# Editing a nanobody against a Pseudomonas family 19 glycoside hydrolase

The target was a glycoside hydrolase family 19 catalytic domain-containing protein from Pseudomonas, or possibly one domain of it: MAYPPLTQQHLLAILPNCRPVVGAFLPALNRAMARFDINTRARQAAFLAQIGHESAQLTKLAESLYYKDAERVAQLFKYGFDLNHNGRVDPVEVEFAKGYLRNSEKLANRVYGARYGNGPEASGDGFKYRARGLIGITFRDNYRLCGQALNLPLLEQPELLEQPEYAALSAAWFWWDRGLSDKADLGLFDGISIVVNGGGNGRAERRELWAKAKAVLCA

The starting binder was a nanobody (VHH): QVQLQESGGGLVQPGGSLRLSCAASGFTLSNYLLSWVRQAPGEGREWVSSIIGGSGRKYYADSVKGRFTIARDNVKNTLYLLMDSLKSDDTAVYYCARRLNERDDSVSWGQGTQVTVSS

In silico complex, binder last:
């Protein structure tokens, strides 16, 4: 039994910056939400707010690790640059980070290497399995699990997650896999942000999008 | 007030088994990604295993697959690492860690527990 699909008017009211891509994403999002039981207006409002923030309103489908400031790199990516494990940004760590500026591939391989199924830094897996899609599927093991769930060859062709259909499906799969609809049912939006955000920021923007999505969908 | 306290380390022979525990306070396991990370003498920290506190999805480093099992008990708020078929290469200080997700580099650590595998 199908829940009424989102309209283009709904999506543009919630995520107005998606206008250049709305034609591709509207049907993709409706199919993805139906498949993974994002099937109430409360669930849809929370989902759209999170993916809207994560993807710059559906316009960014792969992370960039291109940075110009070594201190910022050392501060953001302590797994790769906290060399003495003290939790601080030390001058030697800033100097080390200079070797990773203006090179997304090199930085990604440093900061994502040797965990969650990725090989070591030298393997290239960090860049190969960098965050893609509307919610940021990251690491070889998550690409494998997502590919198994969606029946897609994501280990061999990870760039498929940059296509609108698969960007939407993978976001809905992640949402389902992490049990986020249960939190949406209880109104626990900040709890969803914790799971999706990864310790990042943008909490105010996510809440604004959520309030807007609720006003459009739950009125 | 987040606290993580590891225990259960010790000296064991090759082929032996240990169970590590990590008692957590100040937060609920079900909202976080929980990890075991180890550090051998003179080496960097090596990720060992993680569990998504809510869903229970588990991840293992290739070096420990089939030998180690991560588990959690949300009632006791405790993370476990069951280690079987231990090898000398497993000798390290084992830390438990709390993360928001796989990409989060903001980490709360325990103090560690020593595991020594020696004949």
């Amino acid at each position: 039994m199908a829940y009424p699909p989102l309209t283009q008017q709904h999506l543009l009211a919630i995520l107005p910056n998606c206008r250049p891509v709305v034609g591709a994403f509207l049907p993709a999002l409706n199919r993805a939400m139906a498949r993974f039981d994002i099937n109430t207006r409360a669930r849809q409002a929370a989902f759209l707010a999170q993916i809207g923030h994560e993807s710059a309103q559906l316009t960014k489908l792969a992370e960039s690790l291109y940075y110009k400031d070594a201190e910022r790199v050392a501060q953001l990516f302590k797994y790769g640059f906290d060399l003495n494990h003290n939790g601080r940004v030390d001058p030697v760590e800033v100097e080390f980070a200079k070797g990773y500026l203006r090179n997304s591939e090199k930085l990604a391989n440093r900061v994502y290497g040797a965990r969650y199924g990725n090989g070591p830094e030298a393997s290239g897996d960090g860049f190969k399995y960098r965050a893609r899609g509307l919610i940021g599927i990251t690491f070889r093991d998550n690409y494998r699990l997502c590919g198994q769930a969606l029946n897609l060859p994501l280990l061999e062709q990870p760039e498929l997650l940059e296509q609108p259909e698969y960007a939407a499906l993978s976001a809905a799969w992640f949402w389902w896999d992490r049990g986020l609809s249960d939190k949406a049912d209880l109104g626990l939006f900040d709890g969803i942000s914790i799971v999706v955000n990864g310790g990042g920021n943008g909490r105010a923007e996510r809440r604004e999008l959520w309030a807007k999505a609720k006003a459009v969908l739950c009125a | 007030q987040v606290q993580l306290q590891e225990s259960g380390g010790g000296l064991v022979q090759p082929g032996g088994s240990l169970r590590l525990s990590c008692a957590a306070s100040g937060f609920t396991l079900s909202n976080y990604l929980l990890s075991w990370v180890r550090q051998a003498p003179g080496e960097g920290r090596e990720w060992v295993s993680s569990i998504i506190g809510g869903s229970g999805r588990k991840y293992y480093a290739d070096s420990v697959k089939g030998r180690f099992t991560i588990a959690r008990d949300n009632v006791k708020n405790t993370l476990y690492l069951l280690m079987d078929s231990l090898k000398s290469d497993d000798t390290a200080v084992y830390y438990c860690a709390r993360r928001l997700n796989e990409r989060d580099d903001s980490v709360s650590w325990g103090q560690g527990t020593q595991v020594t595998v020696s004949s």

The target's site combined helices and loops. It offered aromatic surfaces at Tyr79, Tyr116 and Phe139, charges at Arg115, Asp177, Arg178 and Lys183, and a stretch running from Ile194 into a glycine-rich loop. Numbering is sequential along each chain and follows no antibody scheme.

All structures and binding effects here came from computation, not experiment. Each round edited the best binder so far, called the reference, and was compared with it.

## Round 1: Tyr59→Trp

Tyr59 in CDR2 lay against target Tyr116, Asp141 and Asn142, hydrogen-bonding to the last. With tryptophan, predicted binding was weaker. Trp59 kept all those interactions, and binder Arg57 gained contact with target Asp177, so the contacts did not explain the decline.

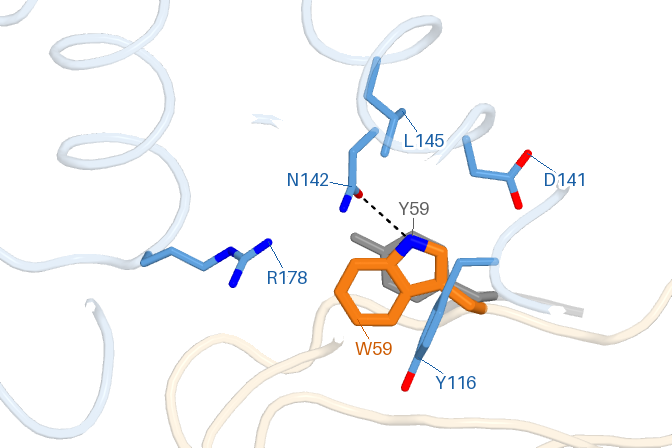
Tyr59→Trp near target Tyr116, Asp141 and Asn142, with the old side chain gray, the new one orange and target residues blue. These views use one predicted model apiece and draw its polar contacts as dashes; only those that persist from model to model count as bonds in the text.

## Round 2: Arg99→Pro

Arg99 in CDR3 held its positive charge close to target Arg115. The edit was computed to be favorable and was carried forward.

Pro99 made no lasting target contact. Binder Asp105 traded packing against target Phe77 and Lys78 for a hydrogen bond to the Tyr79 backbone, while binder Arg103 lost its bond to target Thr138. Relief of charge repulsion was the likeliest benefit: an edit can help just by removing a poor neighbor.

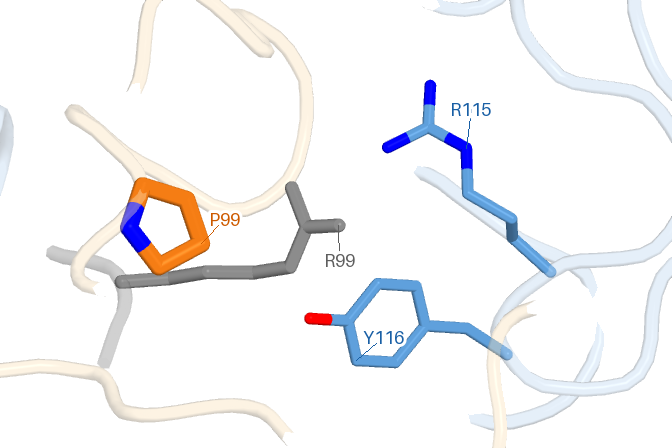
Arg99→Pro beside target Arg115 and Tyr116.

## Round 3: Tyr32→Thr

Tyr32 in CDR1 rested against target Ile194. The threonine variant was far less likely to bind, by the model, and could not be placed reliably on the target. A short, branched side chain probably could not cover the hydrophobic isoleucine as the ring had.

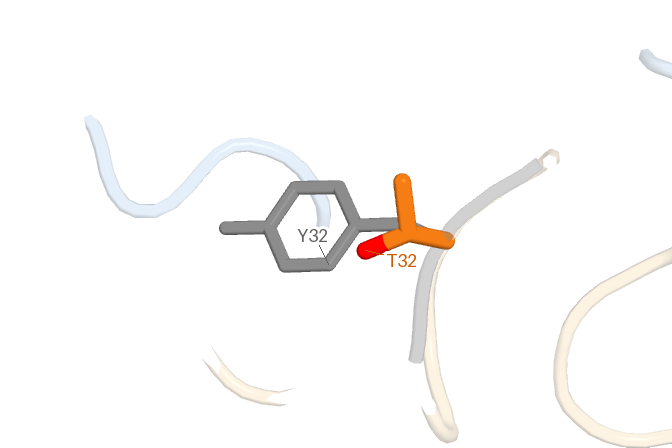
Tyr32→Thr with the old binder laid onto the new pose and no target residue close enough to draw.

## Round 4: Tyr59→Trp

In the Pro99 reference, binder Tyr59 still met target Tyr116, Asp141 and Asn142. Tryptophan was computed to be unfavorable here too.

It retained the hydrogen bond to target Asn142 and also reached Arg178, while binder Asn101 bonded to the backbone of target Asn197. These added contacts left the result unexplained.

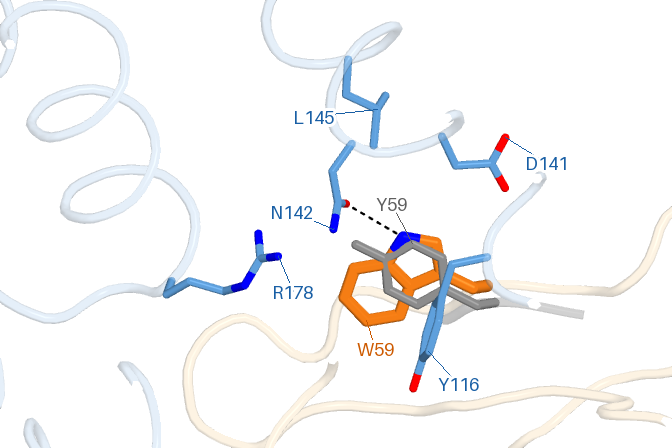
Tyr59→Trp among target Tyr116, Asn142 and Arg178.

## Round 5: Ser35→Leu/Ser50→Ile

Both binder serines faced target Tyr116: Ser35 in CDR1 grazed it, while Ser50 in CDR2 touched it and made a hydrogen bond. Predicted binding became much weaker, and no dependable pose emerged.

Two larger hydrophobic side chains may have crowded the tyrosine while removing its polar partner. Neither edit was tested alone, so the blame could not be divided.

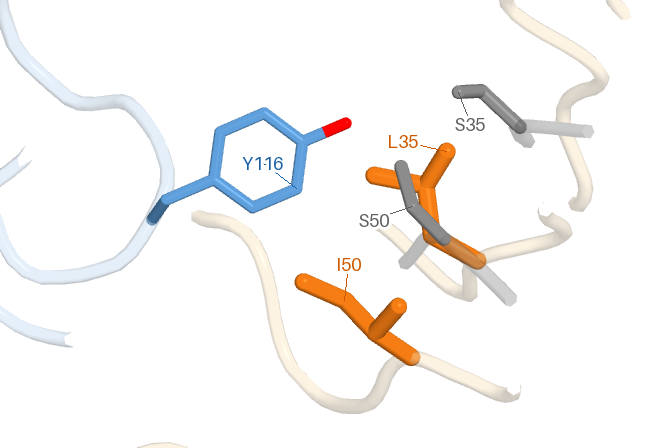
Ser35→Leu/Ser50→Ile around target Tyr116.

## Round 6: Leu100→Phe

Leu100 in CDR3 shared a backbone-to-backbone hydrogen bond with target Gly198. The model made the phenylalanine variant much less likely to bind.

Phe100 lay against target Tyr79 instead. Binder Asn101 lost its contact with target Asn197, and binder Asp105 its bond to the target's Tyr79 backbone. Accommodating the ring probably pulled CDR3 away from several useful interactions.

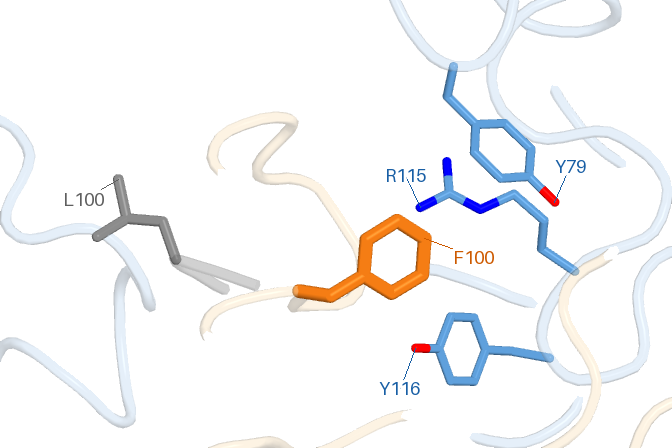
Leu100→Phe near target Tyr79, Arg115 and Tyr116, with the old binder laid onto the new pose.

## Round 7: Tyr59→Trp/Ser106→Val

Binder Tyr59 sat against target Tyr116, Asp141 and Asn142, whereas Ser106 in CDR3 had no consistent target partner. Together the edits weakened predicted binding.

Trp59 kept its hydrogen bond and exchanged contact with target Asp141 for Arg178. Val106 only brushed target Lys78, apparently too little to offset the tryptophan.

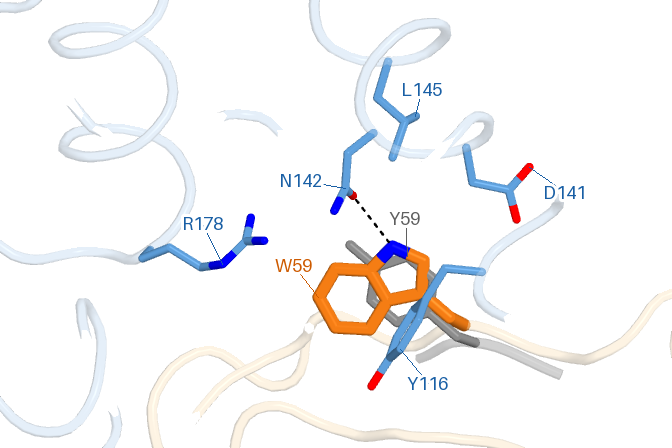
Tyr59→Trp with target Tyr116, Asp141, Asn142 and Arg178.

## Round 8: Asn31→Lys/Tyr59→Trp

Asn31 in CDR1 lightly touched target Lys183, Ile194 and Val195, while binder Tyr59 held its usual place by target Asn142. The pair was computed to be strongly unfavorable.

Lys31 grazed only target Ile194, and Trp59 contacted target Tyr116, Asp141 and Arg178 while still bonding to Asn142. Binder Arg45 gained contacts with target Lys78 and Tyr79. Tryptophan alone had cost less on this reference in round 4, which pointed to an added penalty from Lys31, perhaps repulsion from target Lys183.

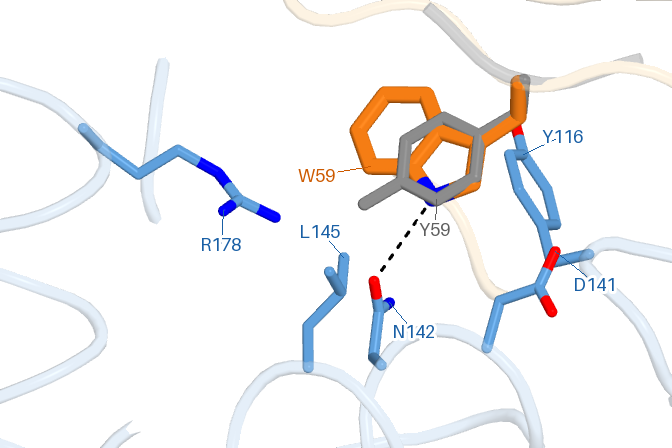
Tyr59→Trp beside target Tyr116, Asp141 and Arg178.

## Round 9: Leu29→Phe

Leu29 in CDR1 had no persistent contact with the target. Predicted binding was stronger with phenylalanine, which joined Pro99 in the reference.

Phe29 also stayed off the interface, but binder Arg45 and Asn101 gained hydrogen bonds to the target backbone at Tyr79 and Asn197, respectively. The effect was presumably indirect. This position often points into an antibody's core, where a larger ring might support the binding loops better.

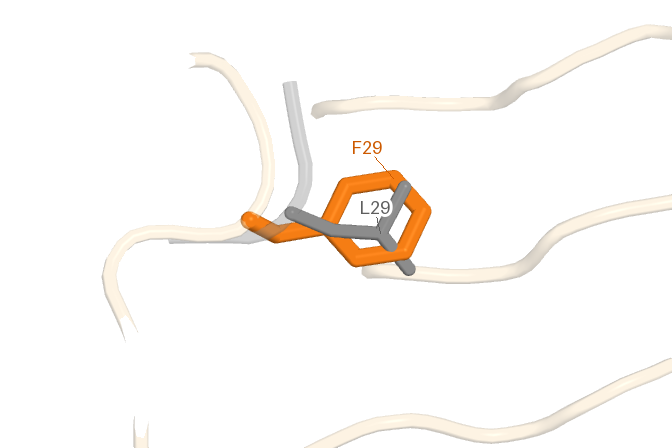
Leu29→Phe, with no target residue near enough to draw.

## Round 10: Asn101→Gln/Glu102→Met

In CDR3, Asn101 touched target Asn197 and bonded to its backbone. Binder Glu102 lay against target Tyr116 and Phe139, hydrogen-bonded to Asn142, formed a salt bridge with Arg178 and bonded through its own backbone to Arg115.

The variant was far less likely to bind, by the model, and its placement was uncertain. Methionine could not replace the carboxylate's polar interactions, a plausible cause, though the longer glutamine may also have contributed.

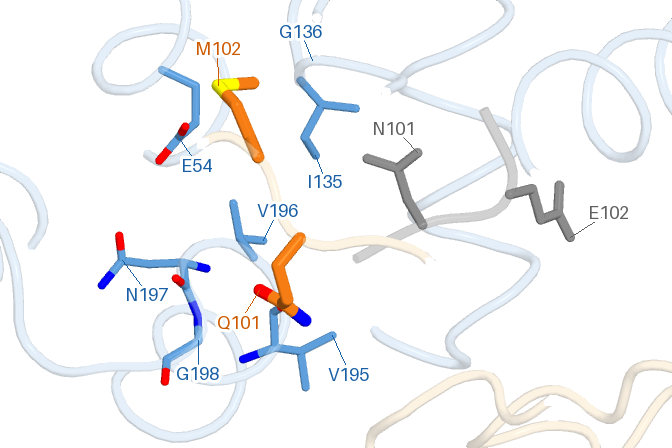
Asn101→Gln/Glu102→Met near target Gly136, Asn197 and Gly198, with the old binder laid onto the new pose.

## Round 11: Leu33→His/Lys58→Thr

Leu33 in CDR1 skimmed target Tyr116, and Lys58 in CDR2 had no regular target contact. Predicted binding was essentially unchanged, so the reference stayed.

His33 hydrogen-bonded to target Tyr116, while Thr58 remained uninvolved. However, binder Glu102 lost its packing against target Tyr116 and Phe139, and binder Arg45 its bond to target Tyr79. The gain and losses may have canceled.

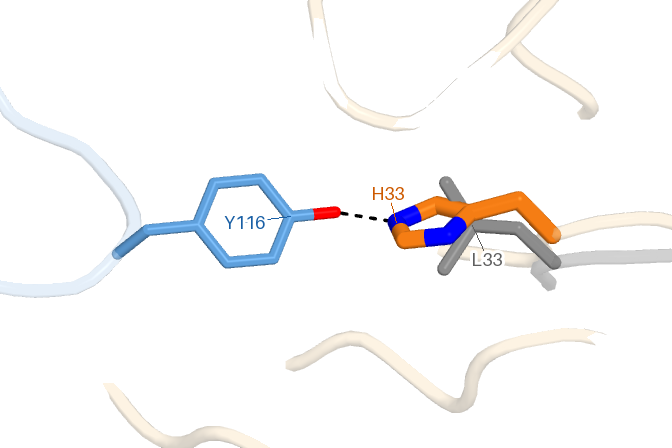
Leu33→His next to target Tyr116.

## Round 12: Ser55→Gly/Pro99→Asn

Ser55 in CDR2 hydrogen-bonded to the backbone of target Asp177, while binder Pro99 had no stable partner. The combination was computed to be favorable and became the reference, with Phe29 retained.

Gly55 gave up the serine's bond, but Asn99 settled against target Gly198 and bonded to its backbone. The pose shifted. Binder Leu100 now touched target Tyr79 and made a backbone hydrogen bond to Tyr116. Binder Asn101 left target Asn197 and replaced its neighbor Glu102 in bonding through the backbone to target Arg115.

A neutral amide plausibly suited the exposed backbone of the glycine loop without restoring arginine's repulsion. Both edits also allowed more backbone freedom, and neither could be credited alone.

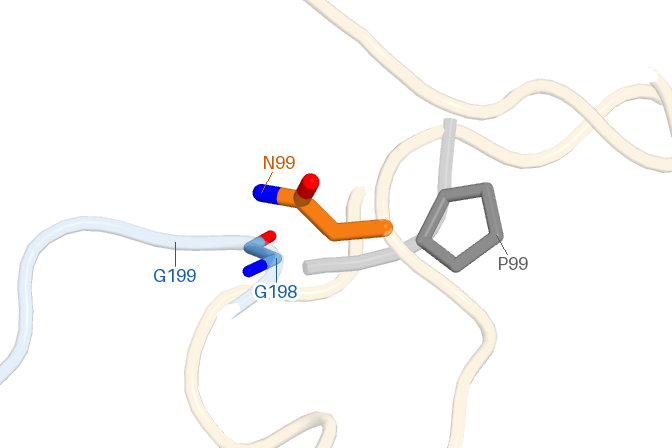
Pro99→Asn beside target Gly198 and Gly199.

## Round 13: Glu102→Leu

In the shifted pose, binder Glu102 contacted target Tyr112, Thr138 and Phe139, with a hydrogen bond to Thr138. Leucine gave weaker predicted binding.

It still touched target Thr138 and Phe139 but lost Tyr112 and the hydrogen bond. In the binder framework, Trp47 lost its bond to target Tyr79, and Tyr95 its contact with target His85. The spot seemed to need a polar tip as well as bulk.

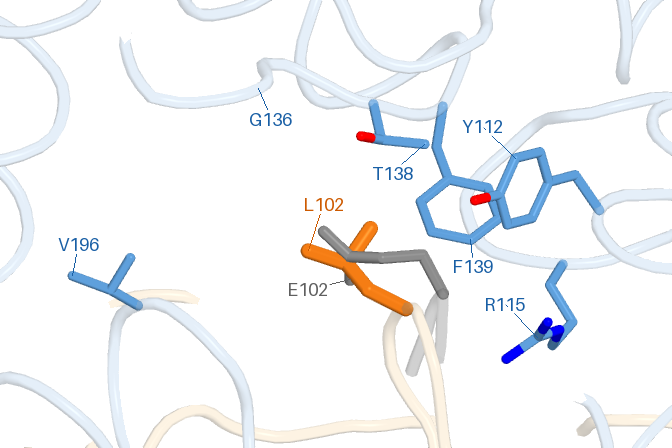
Glu102→Leu among target Tyr112, Thr138 and Phe139.

## Round 14: Asp105→Pro

Asp105 in CDR3 touched target Leu76, hydrogen-bonded to Asn201 and bonded through its backbone to Lys78. By the model, the proline variant was less likely to bind.

Pro105 kept only the bond to target Lys78, and binder Asp104 lost interactions with target Phe77 and Lys78. Proline removed a polar side chain and probably also constrained the loop enough to displace its neighbor.

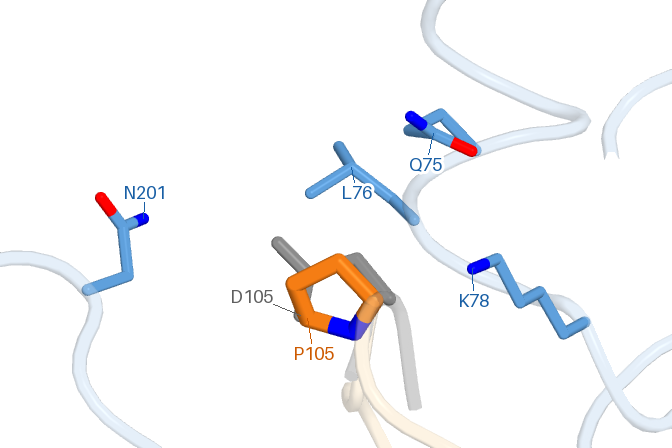
Asp105→Pro near target Leu76, Lys78 and Asn201.

## Round 15: Tyr32→Ile

Binder Tyr32 still leaned on target Ile194. Isoleucine was computed to be highly unfavorable.

Ile32 scarcely reached that partner, and the pose moved. Binder Leu100 gained contact with target Gly198, and binder Glu102 with target Tyr116 and Asn142. Meanwhile, binder Asn31, Trp47 and Asn99 lost interactions with target Ile194, Tyr79 and Gly198, respectively. Together with round 3, this suggested that the ring's reach and flat shape mattered, and that hydrophobicity alone was insufficient.

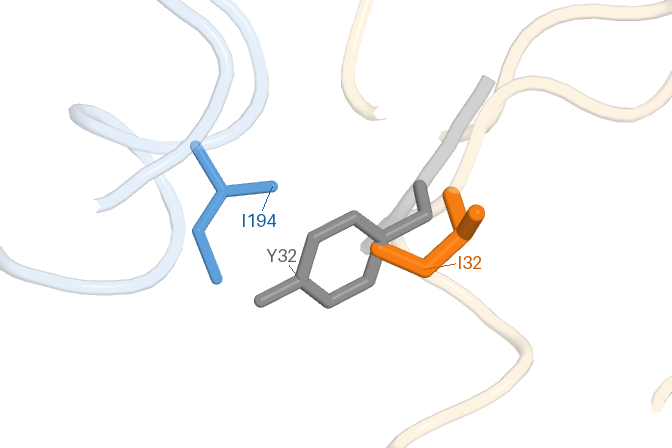
Tyr32→Ile beside target Ile194.

## Round 16: Glu102→Asp/Arg103→Leu

Binder Glu102 sat among target Tyr112, Thr138 and Phe139, and binder Arg103 lay along target Phe77. Predicted binding was far weaker, with no trustworthy pose to inspect. Aspartate may have been too short to reach target Thr138, but losing the arginine could have mattered as much.

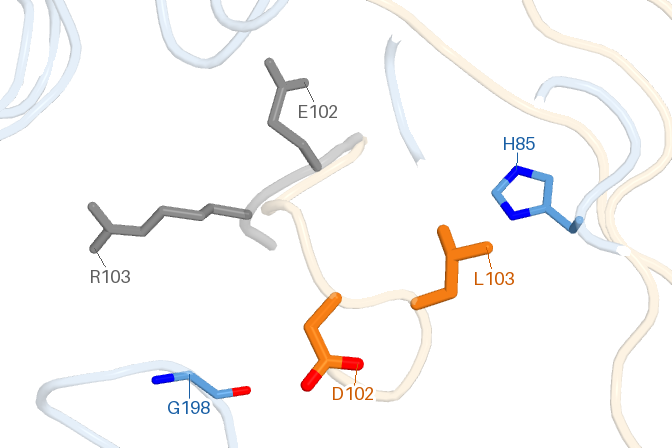
Glu102→Asp/Arg103→Leu near target His85 and Gly198, with the old binder laid onto the new pose.

## What the predictions favored

The best design came from round 12 and carried Leu29→Phe/Ser55→Gly/Arg99→Asn. Its predicted binding was far stronger than the starting design's, and its interface was modeled with confidence.

Final sequence: QVQLQESGGGLVQPGGSLRLSCAASGFTFSNYLLSWVRQAPGEGREWVSSIIGGGGRKYYADSVKGRFTIARDNVKNTLYLLMDSLKSDDTAVYYCARNLNERDDSVSWGQGTQVTVSS

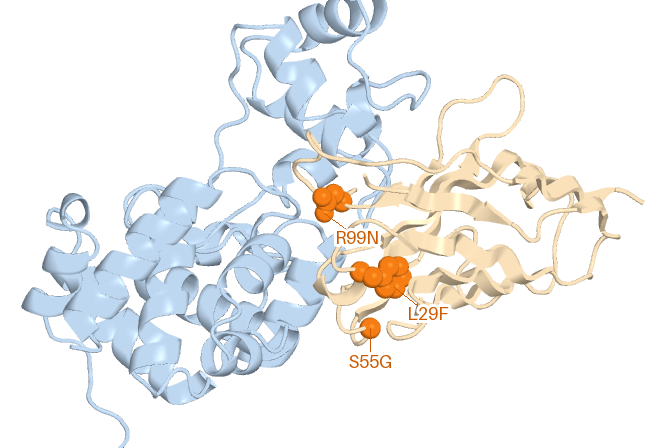
The final complex, with the target pale blue, the binder pale orange and side chains that differ from the start as orange spheres.

CDR3 carried much of the interface. The predictions favored a neutral residue at binder position 99, where the best design's asparagine bonded to target Gly198. They also favored leucine over phenylalanine at 100, glutamate at 102 facing target Thr138, and aspartate at 105 facing target Asn201. Binder Asp104 bonded to the target backbone around Lys78, and framework residues Gln39, Arg45, Tyr95 and Trp109 surrounded target His85, though none of these was edited.

Elsewhere on the binder, the predictions preferred Phe29 off the interface, Tyr32 against target Ile194, Asn31 beside target Lys183, Tyr59 at target Asn142, and small serines at 35 and 50 near target Tyr116. They argued against positive charge at binder positions 31 and 99, short branched residues at 32, tryptophan at 59, paired bulky residues at 35 and 50, a nonpolar side chain at 102, and proline at 105.